User: The target is the 60S ribosome subunit biogenesis protein NIP7 homolog from Mesangiospermae.

Target sequence: MRTLDEQETTIVFEKLFKFVGNNLKNIVDNPSYEGPAQDPLPGRYCFRLQKNRVYYASESLVKRATNVSKELLVSLGVQVGKFTHSGNFHLTIHALSLLAPNAKHKVWLKPTSEMSFLYGNAVLKAHLGRITEDINGGDGIVVYSMSDVPLGFGIATKSTKDVRKSDPQTMVVIHQGDIGEYLRLEDEL

Starting binder: QSERVREEMLAILRQMLRSQRNFRRDMAALRASGNASSAEFALAYDAFQREHRSLLRRFDAVASRQ

In silico complex, binder last:
Amino acid sequence: MRTLDEQETTIVFEKLFKFVGNNLKNIVDNPSYEGPAQDPLPGRYCFRLQKNRVYYASESLVKRATNVSKELLVSLGVQVGKFTHSGNFHLTIHALSLLAPNAKHKVWLKPTSEMSFLYGNAVLKAHLGRITEDINGGDGIVVYSMSDVPLGFGIATKSTKDVRKSDPQTMVVIHQGDIGEYLRLEDEL
Amino acid sequence: QSERVREEMLAILRQMLRSQRNFRRDMAALRASGNASSAEFALAYDAFQREHRSLLRRFDAVASRQ
Repeated sequence: MRTLDEQETTIVFEKLFKFVGNNLKNIVDNPSYEGPAQDPLPGRYCFRLQKNRVYYASESLVKRATNVSKELLVSLGVQVGKFTHSGNFHLTIHALSLLAPNAKHKVWLKPTSEMSFLYGNAVLKAHLGRITEDINGGDGIVVYSMSDVPLGFGIATKSTKDVRKSDPQTMVVIHQGDIGEYLRLEDEL
Repeated sequence: QSERVREEMLAILRQMLRSQRNFRRDMAALRASGNASSAEFALAYDAFQREHRSLLRRFDAVASRQ
């Protein structure tokens, strides 16, 4: 595993910022695992690159894992996403554990609509039970059940105000990842 | 002593990989069933996250003995 260069760091942070906004500092300076209900490892966390995949891991653990193969070393981290051949960066579903605790914008799905999203479909206006205020088109959205279970994430198509005015069949969140994705395509995880 | 610590660290890392594979298999089974609720996906996800955190704590404890 190696550190990211400046360009790689910019690309990854811009993608994360879309979902977490100013909470990005919590990911960089304060680990996202540090919740009252969680027992996080203390200390600084870092981003590392291995085979075009970006991982978020404890810096002290990575440095102390001497004489360990790179293939095993990635197990210490949470995958964030991967770079494509074209140099684009895509978040993978593993990133949900990073995004959900830091999410700025959220939607909650009606129980009857949750499975549509978990099979990779977009969120329609009719699917919504709740939506946060002040969403803009292009914002990163974390998608929840009405029981506050994080289901995945996507990109807002329009503002909260415009969503409320929309027809029931209007797409309001473009699907980007869901917890059912872990086995959709082996090579993409 | 140093060799034993390294072997224990490797064993924990292999458990982390196995845990991830088991989780992926469980999620596939839920998705393939066609009848899984979001609650069942959430329980599997929560169990995986708790196991991962537990394995990280064990790794940290072992690595601190180096």

All structures and binding effects here are computed, not measured.

What does glutamate in place of the binder's Gln20 do?

Reply: Predicted affinity rises, making this design the reference. Gln20, in the first helix, only grazes target His94; glutamate grazes Tyr182 too. Binder Arg24 gains a hydrogen bond to the target's Glu186 backbone while Arg31 loses others, so the contacts offer no clear explanation.

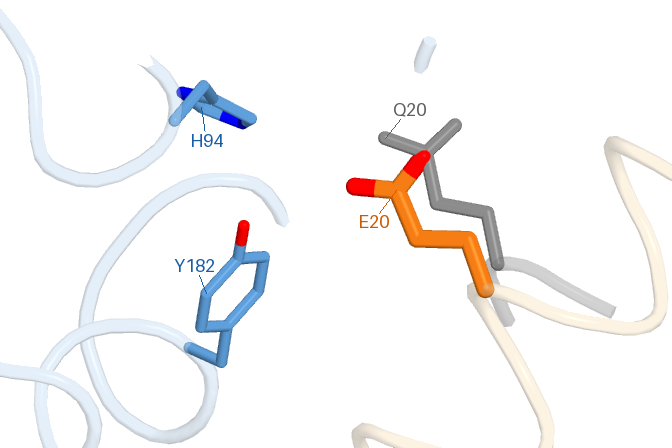
Glutamate in place of Gln20 near target His94 and Tyr182, with the old side chain gray, the new orange and target residues blue. Each close-up shows one of several predicted models, with close polar atoms joined by dashes; the discussion ignores those that don't recur across predictions.

User: And arginine in place of Leu17, with alanine in place of Ser38?

Reply: The pair raises predicted affinity, and both are kept. Arginine preserves leucine's packing against target Leu72. Alanine, in the second helix, still touches target Glu114 without serine's hydrogen bond, suggesting that bond is dispensable. Neither substitution can be credited separately.

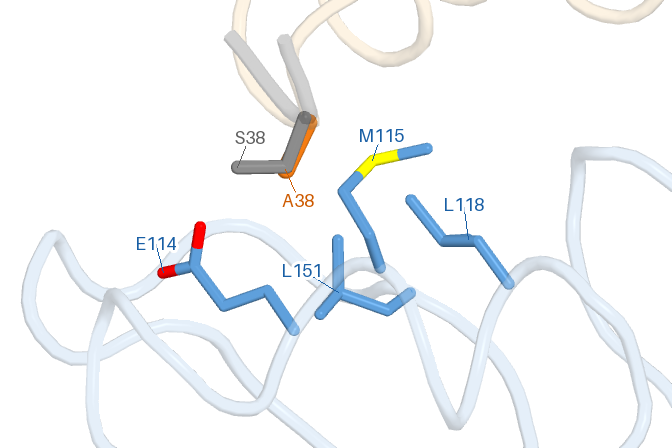
Alanine in place of Ser38, with target Glu114, Met115 and Leu118.

User: What about asparagine in place of Met16, lysine in place of Ala38 and valine in place of Arg53?

Reply: Predicted affinity falls sharply, so the reference stands. The original residues lie against target Ser75 and Leu76, Glu114, and Pro40, respectively. The new design cannot be placed confidently on the target, leaving the cause uncertain.

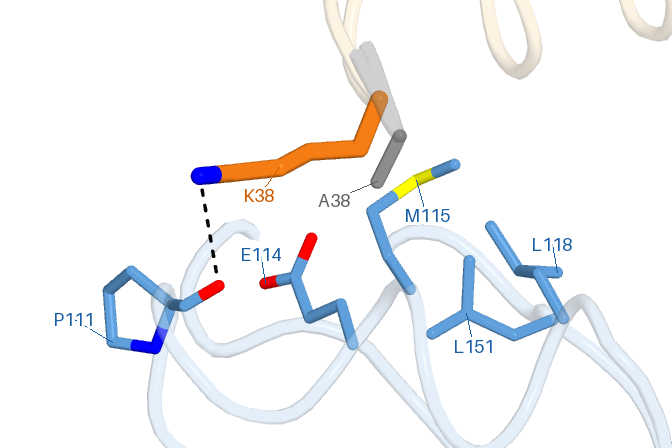
Lysine in place of Ala38, with target Pro111, Glu114 and Met115.

User: Leucine in place of Phe23, plus tyrosine in place of Arg24?

Reply: Predicted affinity holds level, and neither is kept. Both original residues pack against target Tyr182. Leucine finds no consistent partner, while tyrosine hydrogen-bonds to target His94, perhaps offsetting the lost packing.

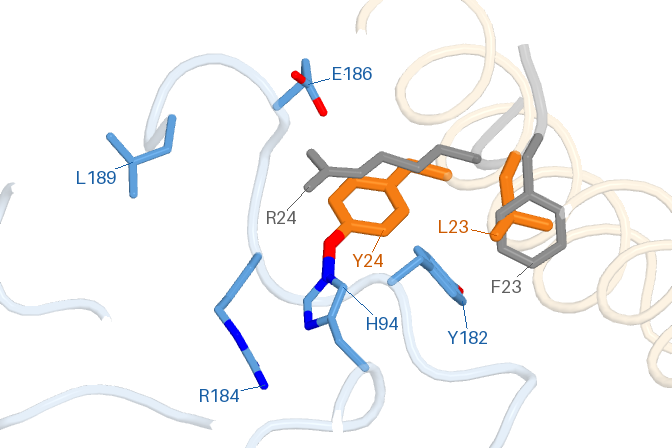
Leucine and tyrosine in place of Phe23 and Arg24, near target His94 and Tyr182.

User: How do proline in place of Ala28 and methionine in place of Ser64 fare?

Reply: They lower predicted affinity and are dropped. Proline contacts target Leu183 more than alanine does, but may distort the first helix. Methionine trades serine's hydrogen bond to target Arg64 for packing. Either could be responsible.

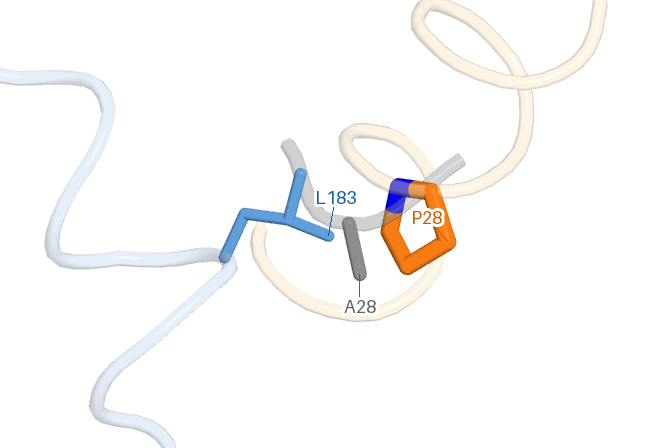
Proline in place of Ala28, beside target Leu183.

User: Leucine in place of Met16?

Reply: Predicted affinity barely moves, so methionine stays. It reaches target Ser75 and Leu76, whereas leucine reaches only Ser75. Either hydrophobic side chain seems adequate.

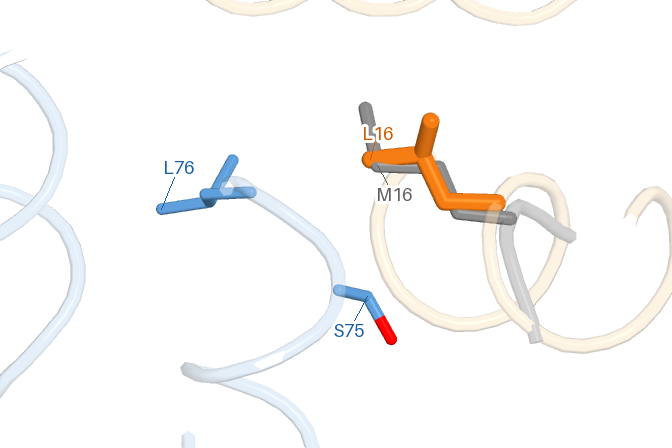
Leucine in place of Met16, with target Ser75 and Leu76.

User: What happens with tyrosine in place of Phe41?

Reply: There is no real change in predicted affinity, or to the reference. Both rings pack against target Met115 and Leu118, with tyrosine exchanging Ile179 and Gly180 for Leu183. The hydroxyl appears tolerated but forms no hydrogen bond to the target.

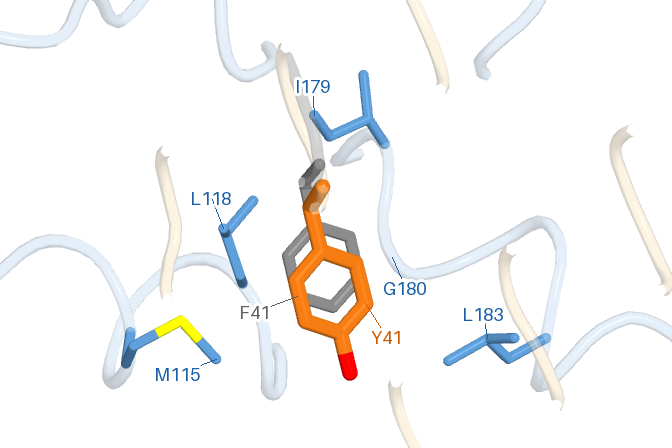
Tyrosine in place of Phe41, among target Met115, Leu118 and Leu183.

User: Suppose that tyrosine comes with threonine in place of Ser37 and phenylalanine in place of His52?

Reply: Predicted affinity rises, and all three enter the reference. Loop residue 37 only brushes target Met115 either way, and Tyr41 keeps Met115 and Leu118. Histidine skims target Ser75 and Gly77, whereas phenylalanine settles against Val78. Since tyrosine alone is neutral, this hydrophobic contact is a plausible cause, though it is not isolated.

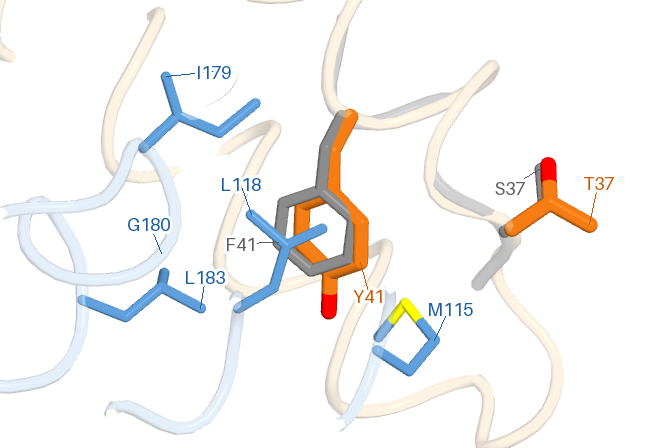
Threonine and tyrosine in place of Ser37 and Phe41, near target Met115 and Leu118.

User: Valine in place of Glu20 and asparagine in place of Phe52?

Reply: This design falls in predicted affinity and is set aside. Valine contacts target Leu189 instead of skimming His94 and Tyr182. Small, polar asparagine loses the packing on target Val78. That fits a hydrophobic preference at binder position 52, but removing glutamate may also matter.

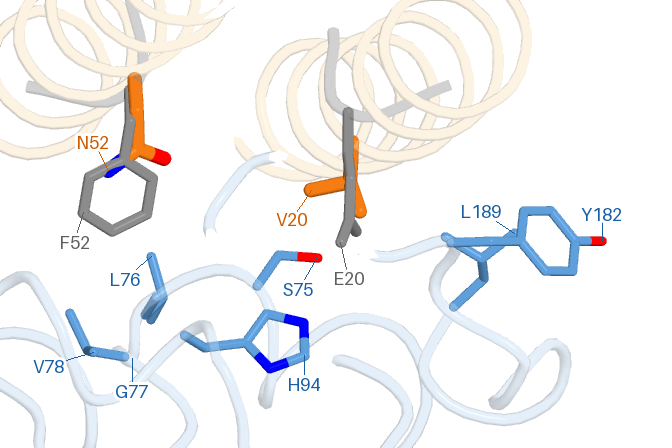
Valine and asparagine in place of Glu20 and Phe52, with target Val78, His94 and Leu189.

User: What about tryptophan in place of Arg17?

Reply: A steep fall in predicted affinity follows, so arginine remains. In the reference it packs against target Leu72 and forms a salt bridge with Glu71. Tryptophan loses both, scarcely reaching Ser75. Leucine also packs on Leu72, so the bulky, rigid ring probably fits poorly.

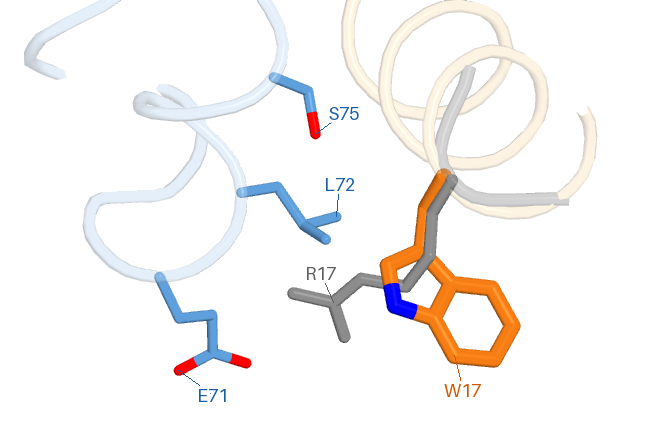
Tryptophan in place of Arg17, with target Glu71, Leu72 and Ser75.

User: Lysine in place of both Arg14 and Glu20?

Reply: Predicted affinity falls, and the reference is retained. Lys14 contacts target Leu72 more than arginine does, and Lys20 hydrogen-bonds to the target backbone at Ser75 and Gly77. However, binder Arg24 loses its hold on target Tyr182, Glu186 and Leu189. Reversing the charge at position 20 might unsettle that nearby arginine, though the substitutions are not separated.

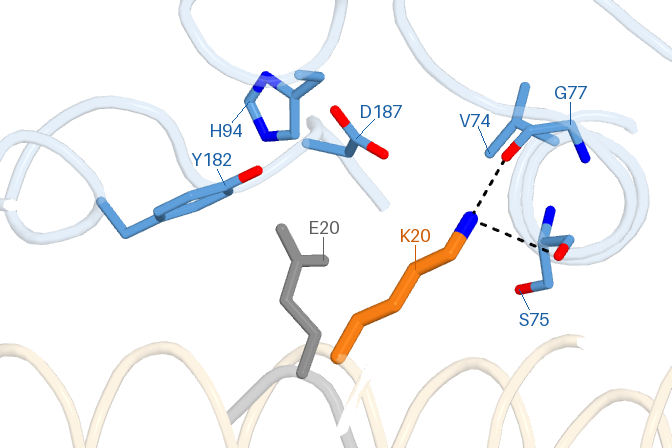
Lysine in place of Glu20, with target Ser75, Gly77 and Tyr182.

User: Does tyrosine in place of Phe59 matter?

Reply: Predicted affinity is essentially unchanged, and phenylalanine stays. Near the end of the second helix, tyrosine keeps target Leu61 and Leu76 but loses Ala65. The shared ring probably does the work.

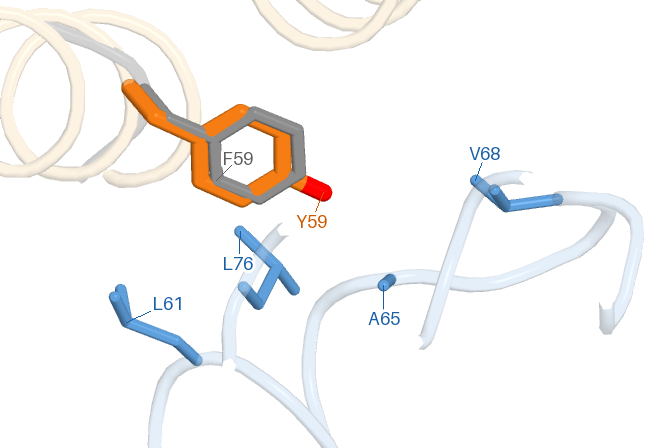
Tyrosine in place of Phe59, with target Leu61, Ala65 and Leu76.

User: And valine in place of Met27?

Reply: Up goes predicted affinity, and valine joins the reference. Methionine packs only against target Leu183, while valine also meets Gly180 and Tyr182. Binder Arg24 gains hydrogen bonds to target His94 and the Arg184 backbone, losing the one to Glu186, and Arg31 bonds to the Leu118 backbone. A shorter side chain may let the helix sit closer.

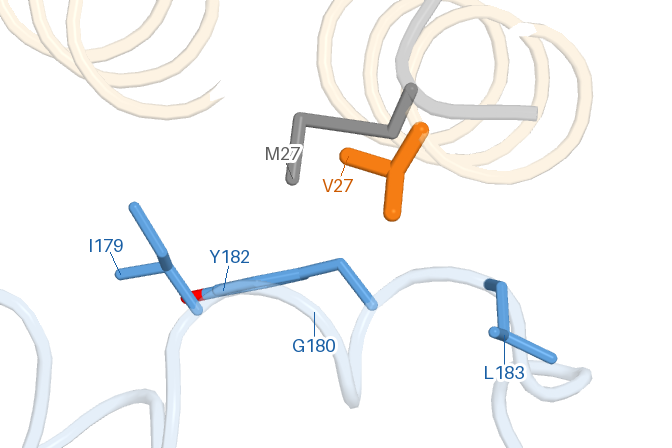
Valine in place of Met27, with target Gly180, Tyr182 and Leu183.

User: Methionine in place of Leu13, with arginine in place of Ser64?

Reply: Predicted affinity stays about level, so neither is adopted. Methionine adds target Ala65 and Ser69 to leucine's contacts with Val68, Leu72 and Pro-free helical neighbour Leu76. Arginine replaces a hydrogen bond to target Arg64 with a nearby like charge. A gain and a penalty may cancel.

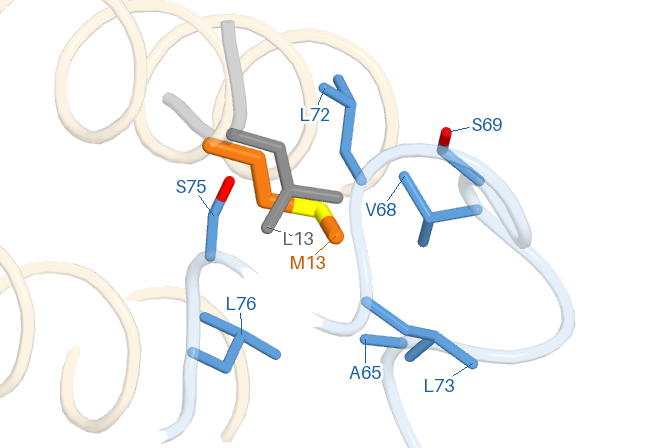
Methionine in place of Leu13, among target Ala65, Val68, Leu72 and Leu76.

User: How does tyrosine in place of Val27 do?

Reply: Predicted affinity falls a long way, and valine stays. Tyrosine packs on target Ile179 and Tyr182 and hydrogen-bonds to the Ile179 backbone, but gives up Gly180 and Leu183. Binder Arg24 and Arg31 lose the bonds they gained with valine, suggesting the ring is too large.

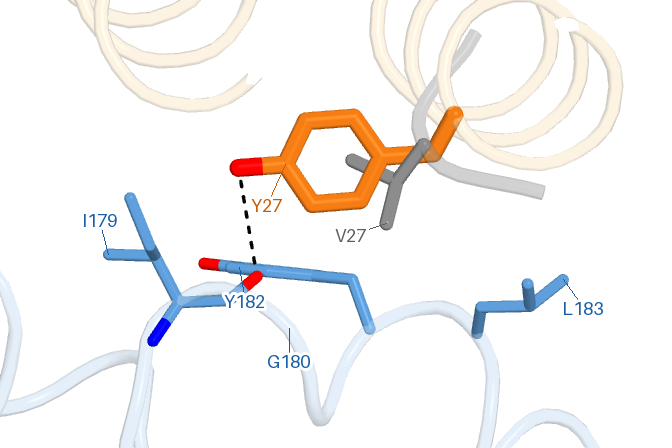
Tyrosine in place of Val27, with target Ile179, Gly180, Tyr182 and Leu183.

User: Glutamate in place of Leu56?

Reply: It lowers predicted affinity, so leucine is kept. Leucine packs against target Leu41, Leu61 and Leu76. Glutamate exchanges these for a hydrogen bond to the target's Tyr45, apparently poor compensation for putting charge on a hydrophobic patch.

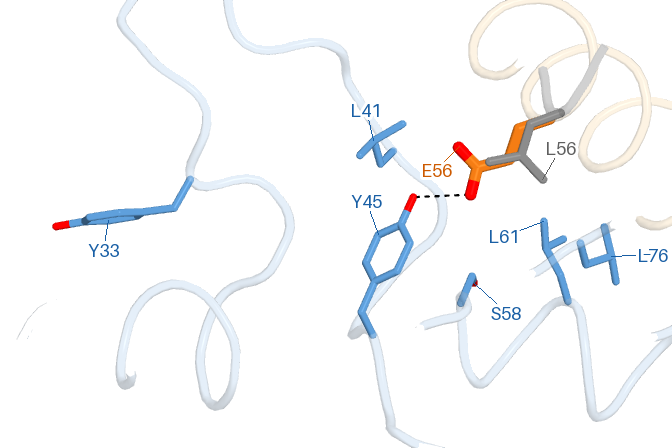
Glutamate in place of Leu56, with target Leu41, Tyr45, Leu61 and Leu76.

User: Leucine in place of Arg14, and alanine in place of Asp60?

Reply: Predicted affinity hardly shifts, leaving the reference unchanged. Leucine packs on target Leu72, which arginine only grazes. Alanine keeps target Leu61 but loses Leu41 and the salt bridge to Arg64. That bridge is either dispensable or offset by the new packing.

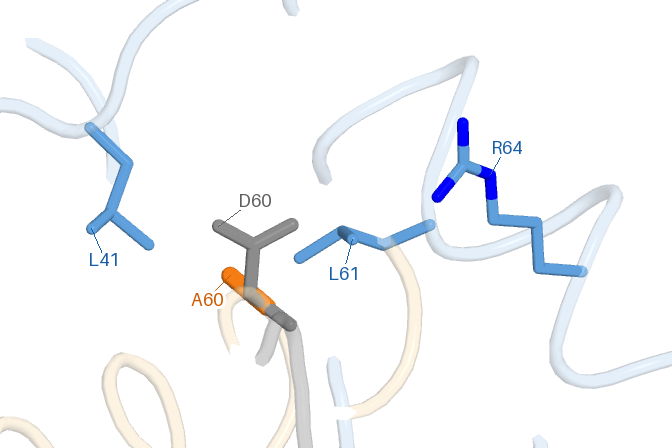
Alanine in place of Asp60, with target Leu41, Leu61 and Arg64.

User: Which design is best overall, and what does this target want?

Reply: The reference that gained Val27 is best, with a confidently modelled interface and predicted affinity far above the start. It also carries Arg17, Glu20, Thr37, Ala38, Tyr41 and Phe52.

Final binder: QSERVREEMLAILRQMRRSERNFRRDVAALRASGNATAAEYALAYDAFQREFRSLLRRFDAVASRQ

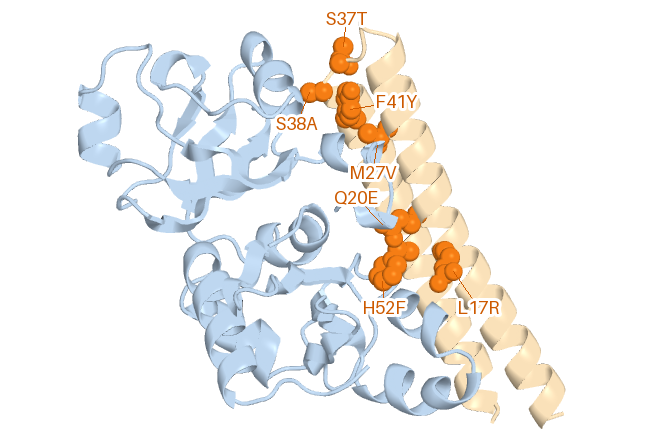
The final complex, with the target pale blue, the binder pale orange and side chains that differ from the start as orange spheres.

The predictions favor hydrophobic coverage of two target regions. Binder Leu13, Met16, Phe52, Leu56 and Phe59 surround target Leu76, extending to Leu41, Leu61, Val68, Leu72 and Val78. Binder Phe23, Val27, Tyr41 and Tyr45 cover the patch spanning target Met115, Leu118 and Ile179 to Leu183.

On the binder, they favor a compact hydrophobic residue at 27, leucine at 56, glutamate at 20 and, less certainly, phenylalanine at 52. Either phenylalanine or tyrosine serves at 41 and 59. Arg17 lies along target Leu72, while Arg24 and Arg31 supply hydrogen bonds to the target backbone.

They disfavor tryptophan at 17, tyrosine at 27 and glutamate at 56, and give reason for caution with proline inside a helix. A new hydrogen bond does not appear to repay the loss of well-fitted hydrophobic packing.